# Editing a nanobody against a Flavobacteriaceae rhodanese

Our target was a rhodanese from Flavobacteriaceae.

Target sequence: MIKFLKSLFGINSNTNNNIKVLDVQTFKKAVTNKKVQLIDVRTANEYNAGCIKKAKNIDVFSGKFTSEVNKLDKEKPVYVYCRSGGRSKRATKKIVDLGFKEIYDLKGGILNYN

Starting nanobody, numbered sequentially along the chain: EVQLVESGGGLVQPGGSLTLSCAASGSDFDLYHMAWYRQAPGKKRELVAGIAFDGSTYYMDSVKGRFTISRDNAKNSVYLQMNSLRAEDTAVYYCAARSIVTSTLSEDSFYWGQGTLVTVSS

Co-folded model of the target and the binder:
């Protein structure tokens, strides 16, 4: 049974399995030159030193993480990345708990982005 | 954006088979989740089968083992192979597309075809 797939078609989405890890090629295609909810969950210093174009910085360890993520549309996909994949795995769990239905994480983080 | 055109519907006897096709136009077909829905007279439109952008499939219990959904990204097409058809499968079948970029989970945000009628009757 594929619980993530059920949620994509509006069927009983009540688990923390709303997360799909995307390879770099698919992630790039989905976010490049498109109006998407793209968040960089690294520190502000890391973000300012270089980020994916049009990403918003919402540090996963910030006390404001929940309030900033709640400003996004929970019915639309959200794309998440960090440096190497560790922090974004934590962030995507928090995002699921906030009621987001479709969450895409970048495999290997921005280091894998080239 | 994507436009969808279904084909392959028709009249078939119980136990028979049909293949439905859905041709998509537009860019980035490989970034769409695709699905077949159906609507019988007097009933709500219901999901039949879905196929995610990565090829993962889902079937409603009533069609498991009889129906197979597939996609061909090179041809911008999705198919529904329907075997062992029953009278209860009579409905208008709709192809639906959900962008992983722009669509929400609301059916109002999906792209829909015009439908193709399948009638299962002796």
């Amino acid at each position: 049974m594929i619980k993530f797939l059920k949620s994509l078609f509006g069927i009983n989405s009540n688990t923390n399995n709303n997360i799909k890890v995307l390879d770099v090629q698919t992630f790039k295609k989905a976010v490049t030159n498109k109006k998407v909810q793209l968040i960089d969950v690294r520190t502000a210093n890391e973000y300012n030193a270089g980020c994916i174009k049009k990403a918003k910085n919402i540090d996963v360890f910030s006390g404001k993480f929940t309030s900033e993520v709640n400003k996004l549309d929970k019915e639309k996909p959200v794309y998440v990345y960090c440096r190497s994949g560790g922090r974004s795995k934590r962030a995507t769990k928090k995002i699921v708990d906030l009621g987001f239905k479709e969450i895409y994480d970048l495999k290997g983080g921005i280091l894998n982005y080239n | 954006e994507v436009q969808l055109v279904e084909s392959g519907g028709g009249l078939v006897q119980p136990g028979g088979s049909l293949t439905l096709s859905c041709a998509a136009s537009g860019s980035d077909f490989d970034l769409y989740h695709m699905a077949w829905y159906r609507q019988a007279p007097g009933k709500k439109r219901e999901l039949v089968a879905g196929i995610a952008f990565d090829g993962s499939t889902y079937y409603m219990d009533s069609v498991k083992g009889r129906f197979t959904i597939s996609r061909d990204n090179a041809k911008n097409s999705v198919y529904l192979q329907m075997n062992s058809l029953r009278a209860e499968d009579t409905a208008v079948y709709y192809c639906a597309a959900r962008s992983i970029v722009t669509s929400t989970l609301s059916e109002d945000s999906f792209y829909w075809g015009q439908g193709t009628l399948v009638t299962v009757s002796s």

Every structure here was computed, and every binding outcome was inferred from those structures rather than measured.

## Design 1

We began with Ile100→Asn and Val101→Lys, which were expected to reduce affinity. In the binder's CDR3, Ile100 had rested against target Tyr104, its backbone hydrogen-bonded to Tyr79, while Val101 met target Ala30, Lys34 and Val36. The variant could not be placed reliably. Perhaps polar side chains suited this partly hydrophobic patch poorly.

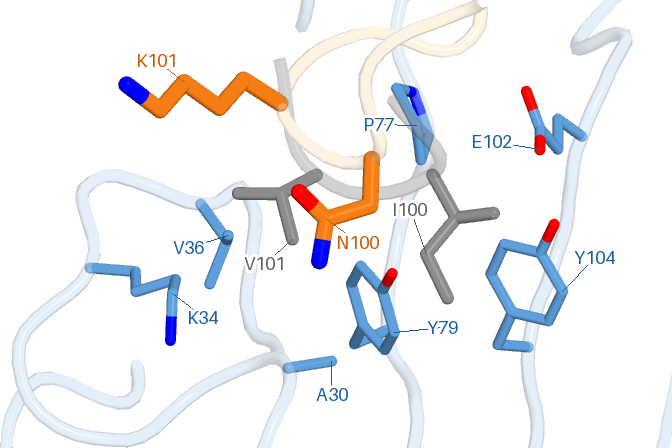
Ile100→Asn and Val101→Lys laid onto the earlier pose, with old side chains gray, new ones orange and target residues, including Lys34 and Tyr104, blue. In every panel, a dashed line is a polar contact in that particular model; a bond that most other predictions lack is treated as absent in the text.

## Design 2

Ala52→Val and Thr57→Met were predicted to be neutral. Both CDR2 residues had only grazed target Leu5, with Ala52 also brushing Leu8, so there may have been little to lose. The new binding geometry was uncertain, and the parent sequence stayed.

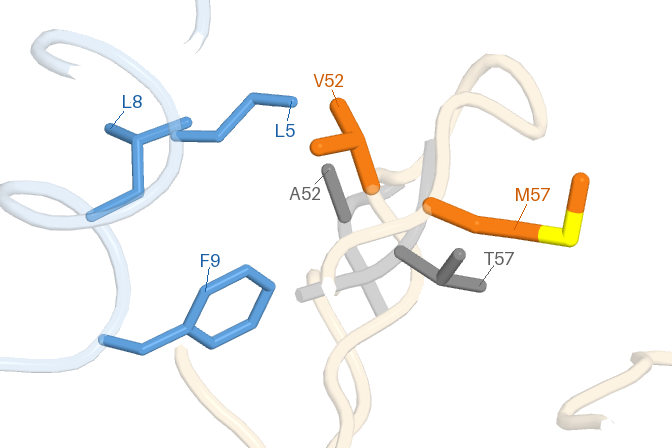
Ala52→Val and Thr57→Met with target Leu5, Leu8 and Phe9.

## Design 3

With Leu105→Ile, computed binding went up. This CDR3 leucine had touched target Leu8 and Lys101, whereas isoleucine, which branches closer to the backbone, kept only Lys101. The contacts did not explain the gain. This became the parent sequence.

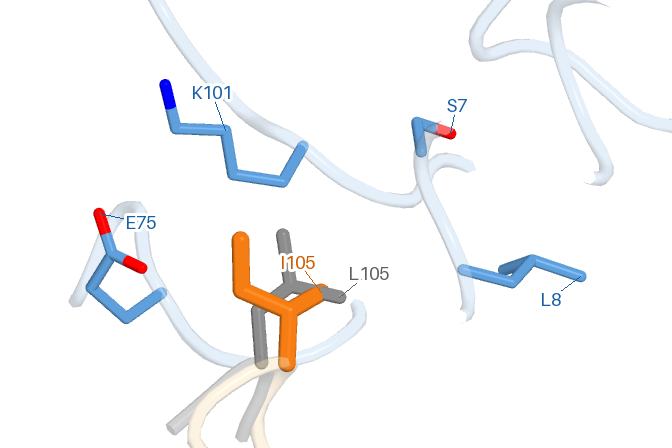
Leu105→Ile with target Leu8, Glu75 and Lys101.

## Design 4

Leu31→Trp and Ile105→Ser were expected to hurt badly. Leu31, in CDR1, had leaned on target Lys29, and Ile105 on target Lys101. No dependable pose emerged. Added bulk at 31 or lost hydrocarbon at 105 could have been responsible.

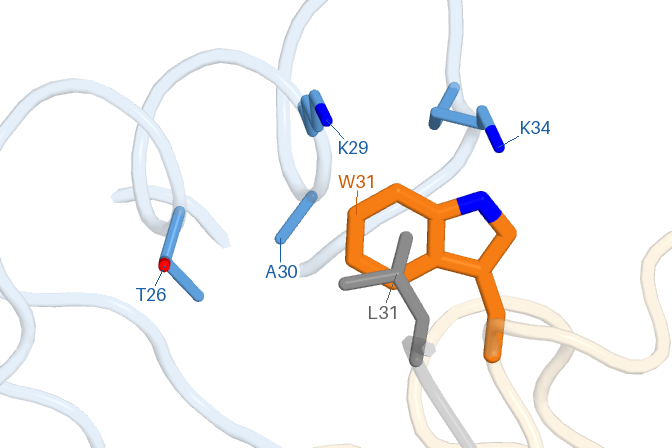
Leu31→Trp with target Thr26, Lys29 and Lys34.

## Design 5

Next came Asp28→Glu and Val101→Trp, which left computed binding about level. In CDR1, glutamate kept the salt bridge to target Lys34 but lost Lys29. Tryptophan retained only Lys34 of valine's partners. Meanwhile, binder Ile100 picked up target Ala30 and binder Ile105 reached target Glu75, possibly offsetting these and other losses. Neither edit was kept.

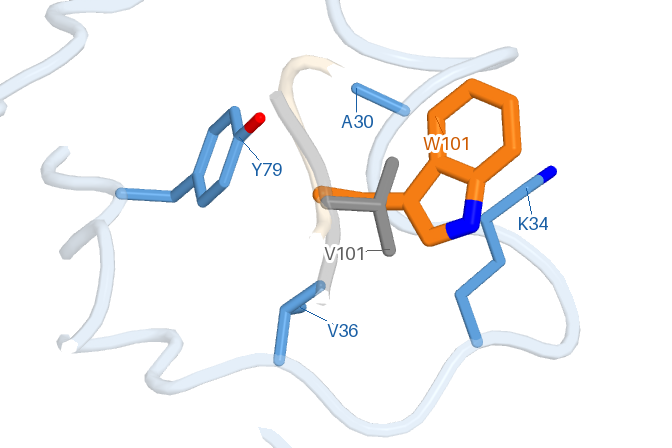
Val101→Trp with target Ala30, Lys34 and Val36.

## Design 6

Val101→Thr and Thr102→Ala were expected to enhance affinity greatly, and both entered the parent sequence. Threonine, shaped like valine but carrying a hydroxyl, still sat against target Ala30, Lys34 and Val36. Position 102, previously without a steady partner, now skimmed target Lys76 and Pro77.

Nearby, binder Ile105 gained target Glu75 and Pro77, while binder Arg98 let go of target Leu8 and binder Thr104 stopped packing against Glu75. The loop may have settled differently, but we could not credit either edit alone.

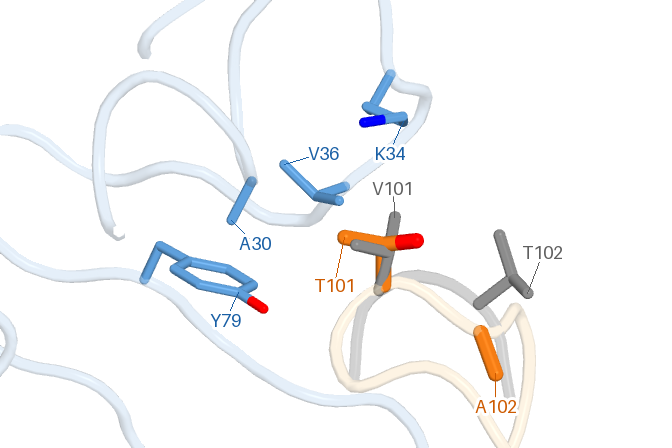
Val101→Thr and Thr102→Ala with target Ala30, Lys34, Val36 and Tyr79.

## Design 7

Thr57→Lys and Arg98→Tyr were predicted to be strongly deleterious. Thr57 had made no lasting contact, but Arg98, in CDR3, had formed a salt bridge with target Glu102. Losing that charge was the likelier cause, although the edits came together and the new pose was unresolved.

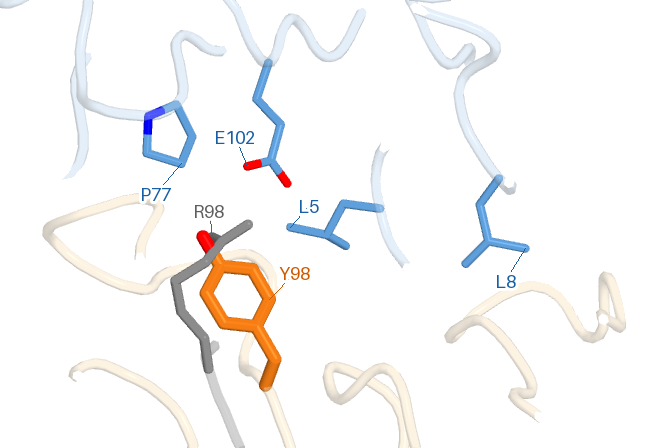
Arg98→Tyr with target Leu8, Pro77 and Glu102.

## Design 8

After Met34→Phe and Thr101→Met, computed binding went down sharply. Binder Met34 had scarcely reached target Phe9, while Thr101 had occupied the target's Ala30, Lys34 and Val36 patch. Without a trustworthy pose, we could only speculate: flexible methionine may have fitted poorly, or phenylalanine may have disturbed the nanobody's own packing.

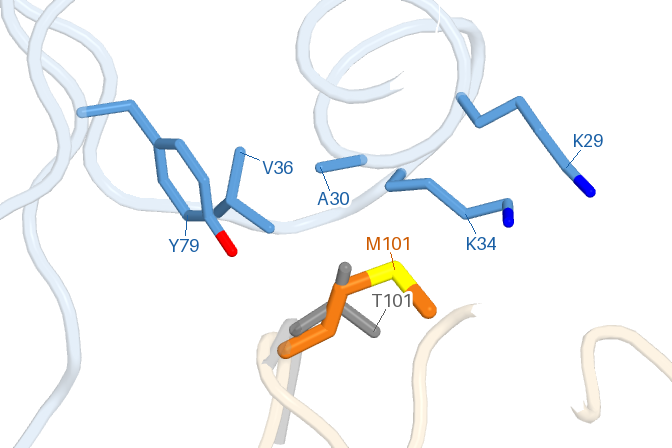
Thr101→Met with target Ala30, Lys34 and Val36.

## Design 9

His33→Phe and Thr101→Val were expected to reduce affinity substantially. In CDR1, histidine had contacted target Leu8, and phenylalanine added Phe4, Leu5 and Phe9. Valine kept threonine's partners. But the binder shifted, and its Ile105 lost target Pro77. The wider hydrophobic contact may have come at the expense of CDR3's fit, though the missing hydroxyl at 101 could also have mattered.

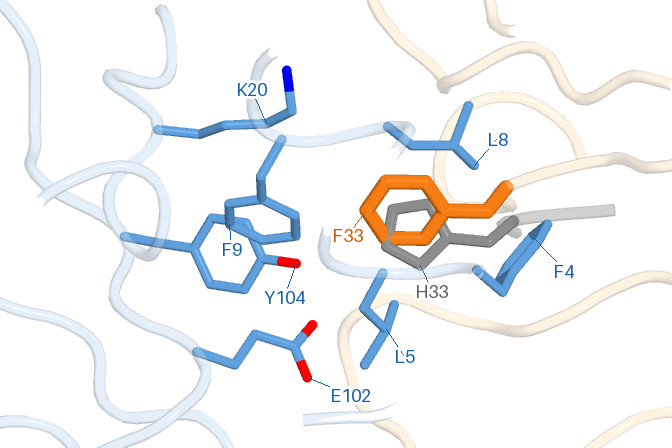
His33→Phe with target Phe4, Leu5, Leu8 and Phe9.

## Design 10

Ala52→Ser was predicted to be neutral and was not carried forward. Neither side chain held a steady contact with the target, so the added hydroxyl apparently had little to do.

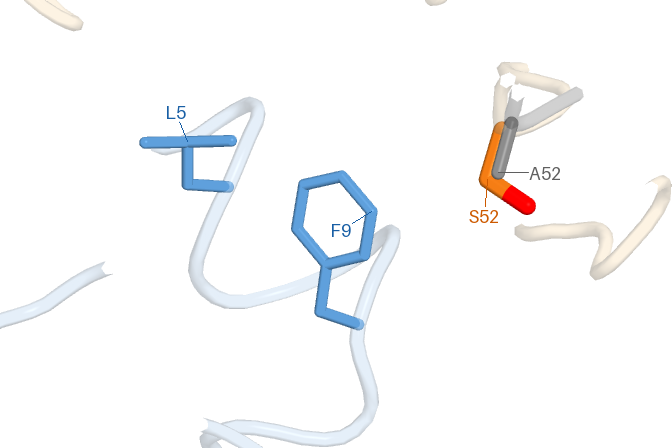
Ala52→Ser with target Leu5 and Phe9.

## Design 11

What about Arg98→His? It was expected to hurt severely. Arginine had paired with target Glu102, and the variant had no convincing placement. Histidine is shorter and mostly uncharged at neutral pH, so this single edit suggested that the site needed arginine's reach and positive charge.

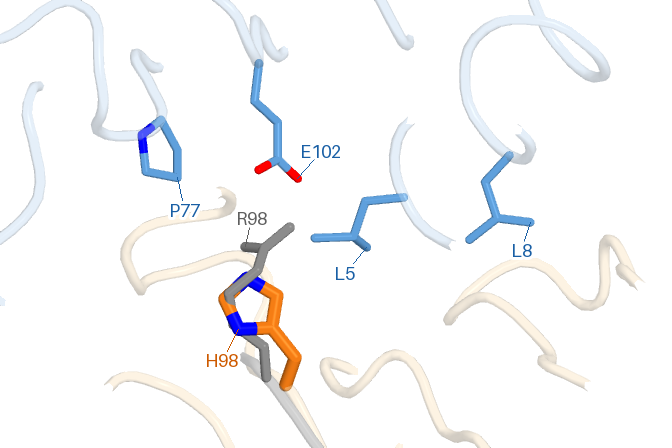
Arg98→His with target Leu8, Pro77 and Glu102.

## Design 12

Ala52→Ser together with Asp108→Glu was predicted to be beneficial, giving a new parent sequence. Unlike alanine, Ser52 lightly touched target Phe9 and Lys20, and binder Ser56 gained a hydrogen bond to Lys20. Position 108, in CDR3, had no stable target contact before or after. Since serine alone had been neutral, Glu108 seemed to contribute indirectly, by itself or in combination with it.

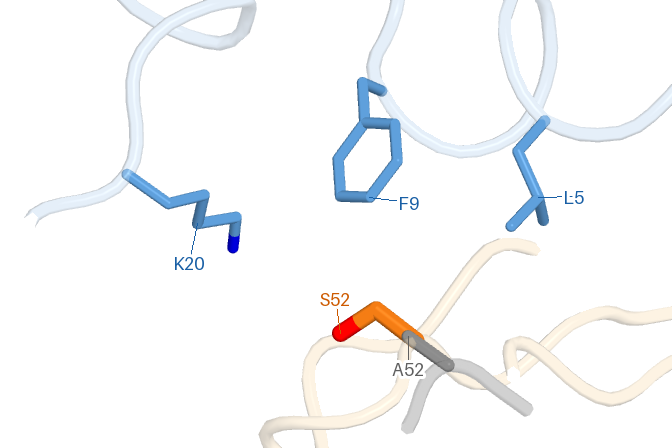
Ala52→Ser with target Leu5, Phe9 and Lys20.

## Design 13

With Ile105→Tyr, computed binding went down steeply. Isoleucine had nestled among target Glu75, Pro77, Lys101 and Glu102, with a backbone-to-backbone hydrogen bond to Glu75. Tyrosine kept those neighbours, added Lys76 and hydrogen-bonded to the backbone of Glu102. However, binder residues 104 and 105 both lost their hydrogen bonds to the Glu75 backbone. The large ring probably pushed the loop out of alignment.

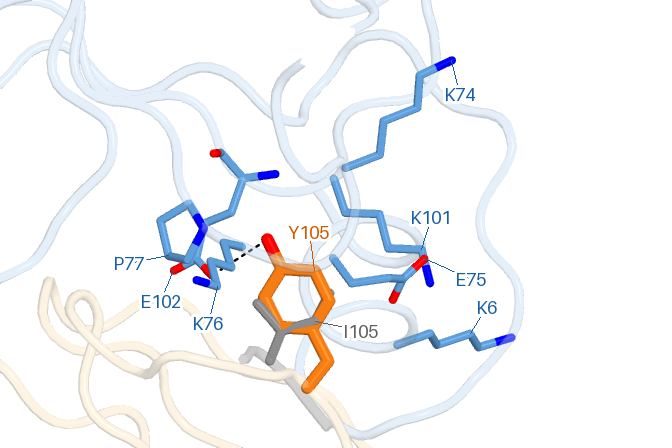
Ile105→Tyr with target Glu75, Lys76, Pro77, Lys101 and Glu102.

## Design 14

Asp54→Tyr and Arg98→Glu were predicted to be highly deleterious. Asp54, in CDR2, had formed a salt bridge with target Lys20, as Arg98 had with target Glu102. No reliable complex emerged, plausibly because one edit removed a complementary charge and the other set an acid opposite an acid.

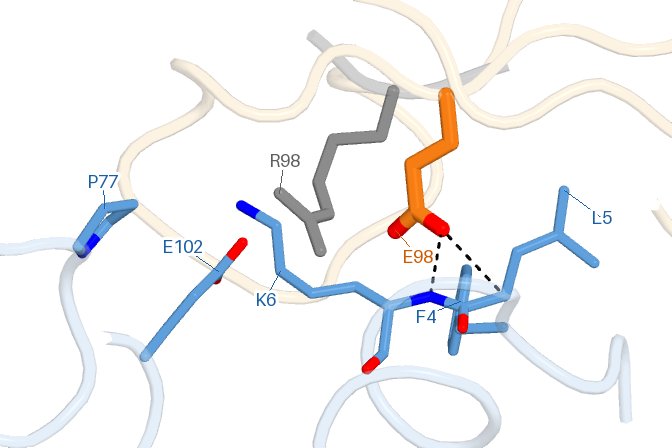
Arg98→Glu with target Lys6, Pro77 and Glu102.

## Design 15

Ala97→Val was expected to reduce affinity. Neither residue, at the base of CDR3, steadily touched the target. Yet target Lys29 traded packing with binder Asp28 for packing with Asp30 and a hydrogen bond to the Ser27 backbone, and binder Ser56 lost its bond to target Lys20. The extra bulk may have nudged neighbouring loops.

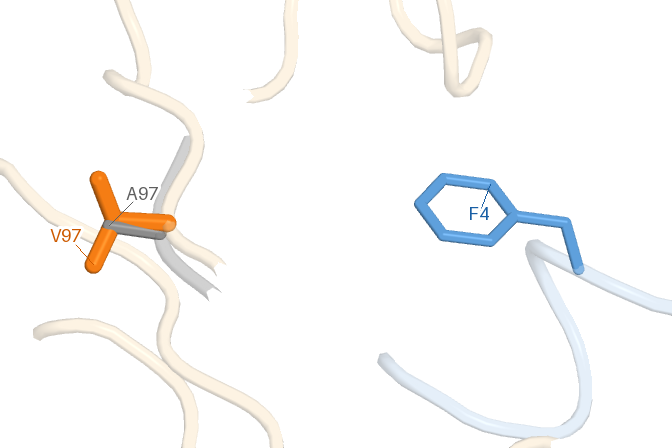
Ala97→Val with target Phe4.

## Design 16

Leu31→Val and Ser106→Arg were expected to hurt considerably. Where serine had lacked a partner, arginine formed a salt bridge with target Glu75. But the shorter valine only grazed target Thr26 and Lys29, giving up leucine's packing on Lys29. Binder Asp28 also lost its bridge to target Lys34, and binder Thr101 lost target Val36. Those losses apparently outweighed the new charge pair.

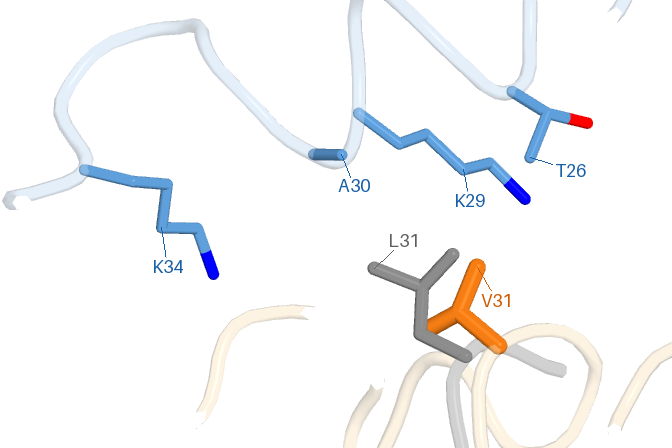
Leu31→Val with target Thr26, Lys29 and Lys34.

## What the predictions favored

Design 12 was the best overall, with far better predicted binding than the start. It carried Ala52→Ser, Val101→Thr, Thr102→Ala, Leu105→Ile and Asp108→Glu.

Final sequence: EVQLVESGGGLVQPGGSLTLSCAASGSDFDLYHMAWYRQAPGKKRELVAGISFDGSTYYMDSVKGRFTISRDNAKNSVYLQMNSLRAEDTAVYYCAARSITASTISEESFYWGQGTLVTVSS

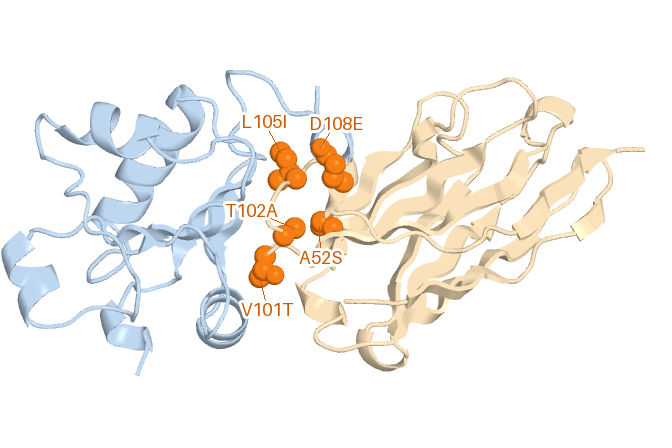
The final complex, with the target pale blue, the binder pale orange and side chains that differ from the start as orange spheres.

So what did this target want? The predictions favored complementary charges: binder Asp28 and Asp30 facing target Lys29, Asp28 also reaching Lys34, binder Asp54 facing target Lys20 and, best supported, binder Arg98 facing target Glu102.

In CDR3, they favored compact, branched side chains: Ile100 against target Tyr104, Thr101 against target Ala30, Lys34 and Val36, and Thr104 and Ile105 hydrogen-bonded to the backbone of target Glu75. Thr101 with Ala102, and Ser52 with Glu108, were favored as pairs. Elsewhere in the final model, binder Leu31 lay against target Lys29, binder Phe53 covered target Lys20, Leu22 and Tyr104, and binder His33, Ala35, Tyr37 and Phe110 gathered around target Phe4.

The predictions argued against replacing Arg98, enlarging Ala97 or putting tyrosine at 105 and, less directly, against changing Leu31. Extra contacts were generally not expected to help when they cost existing hydrogen bonds or salt bridges at this final interface.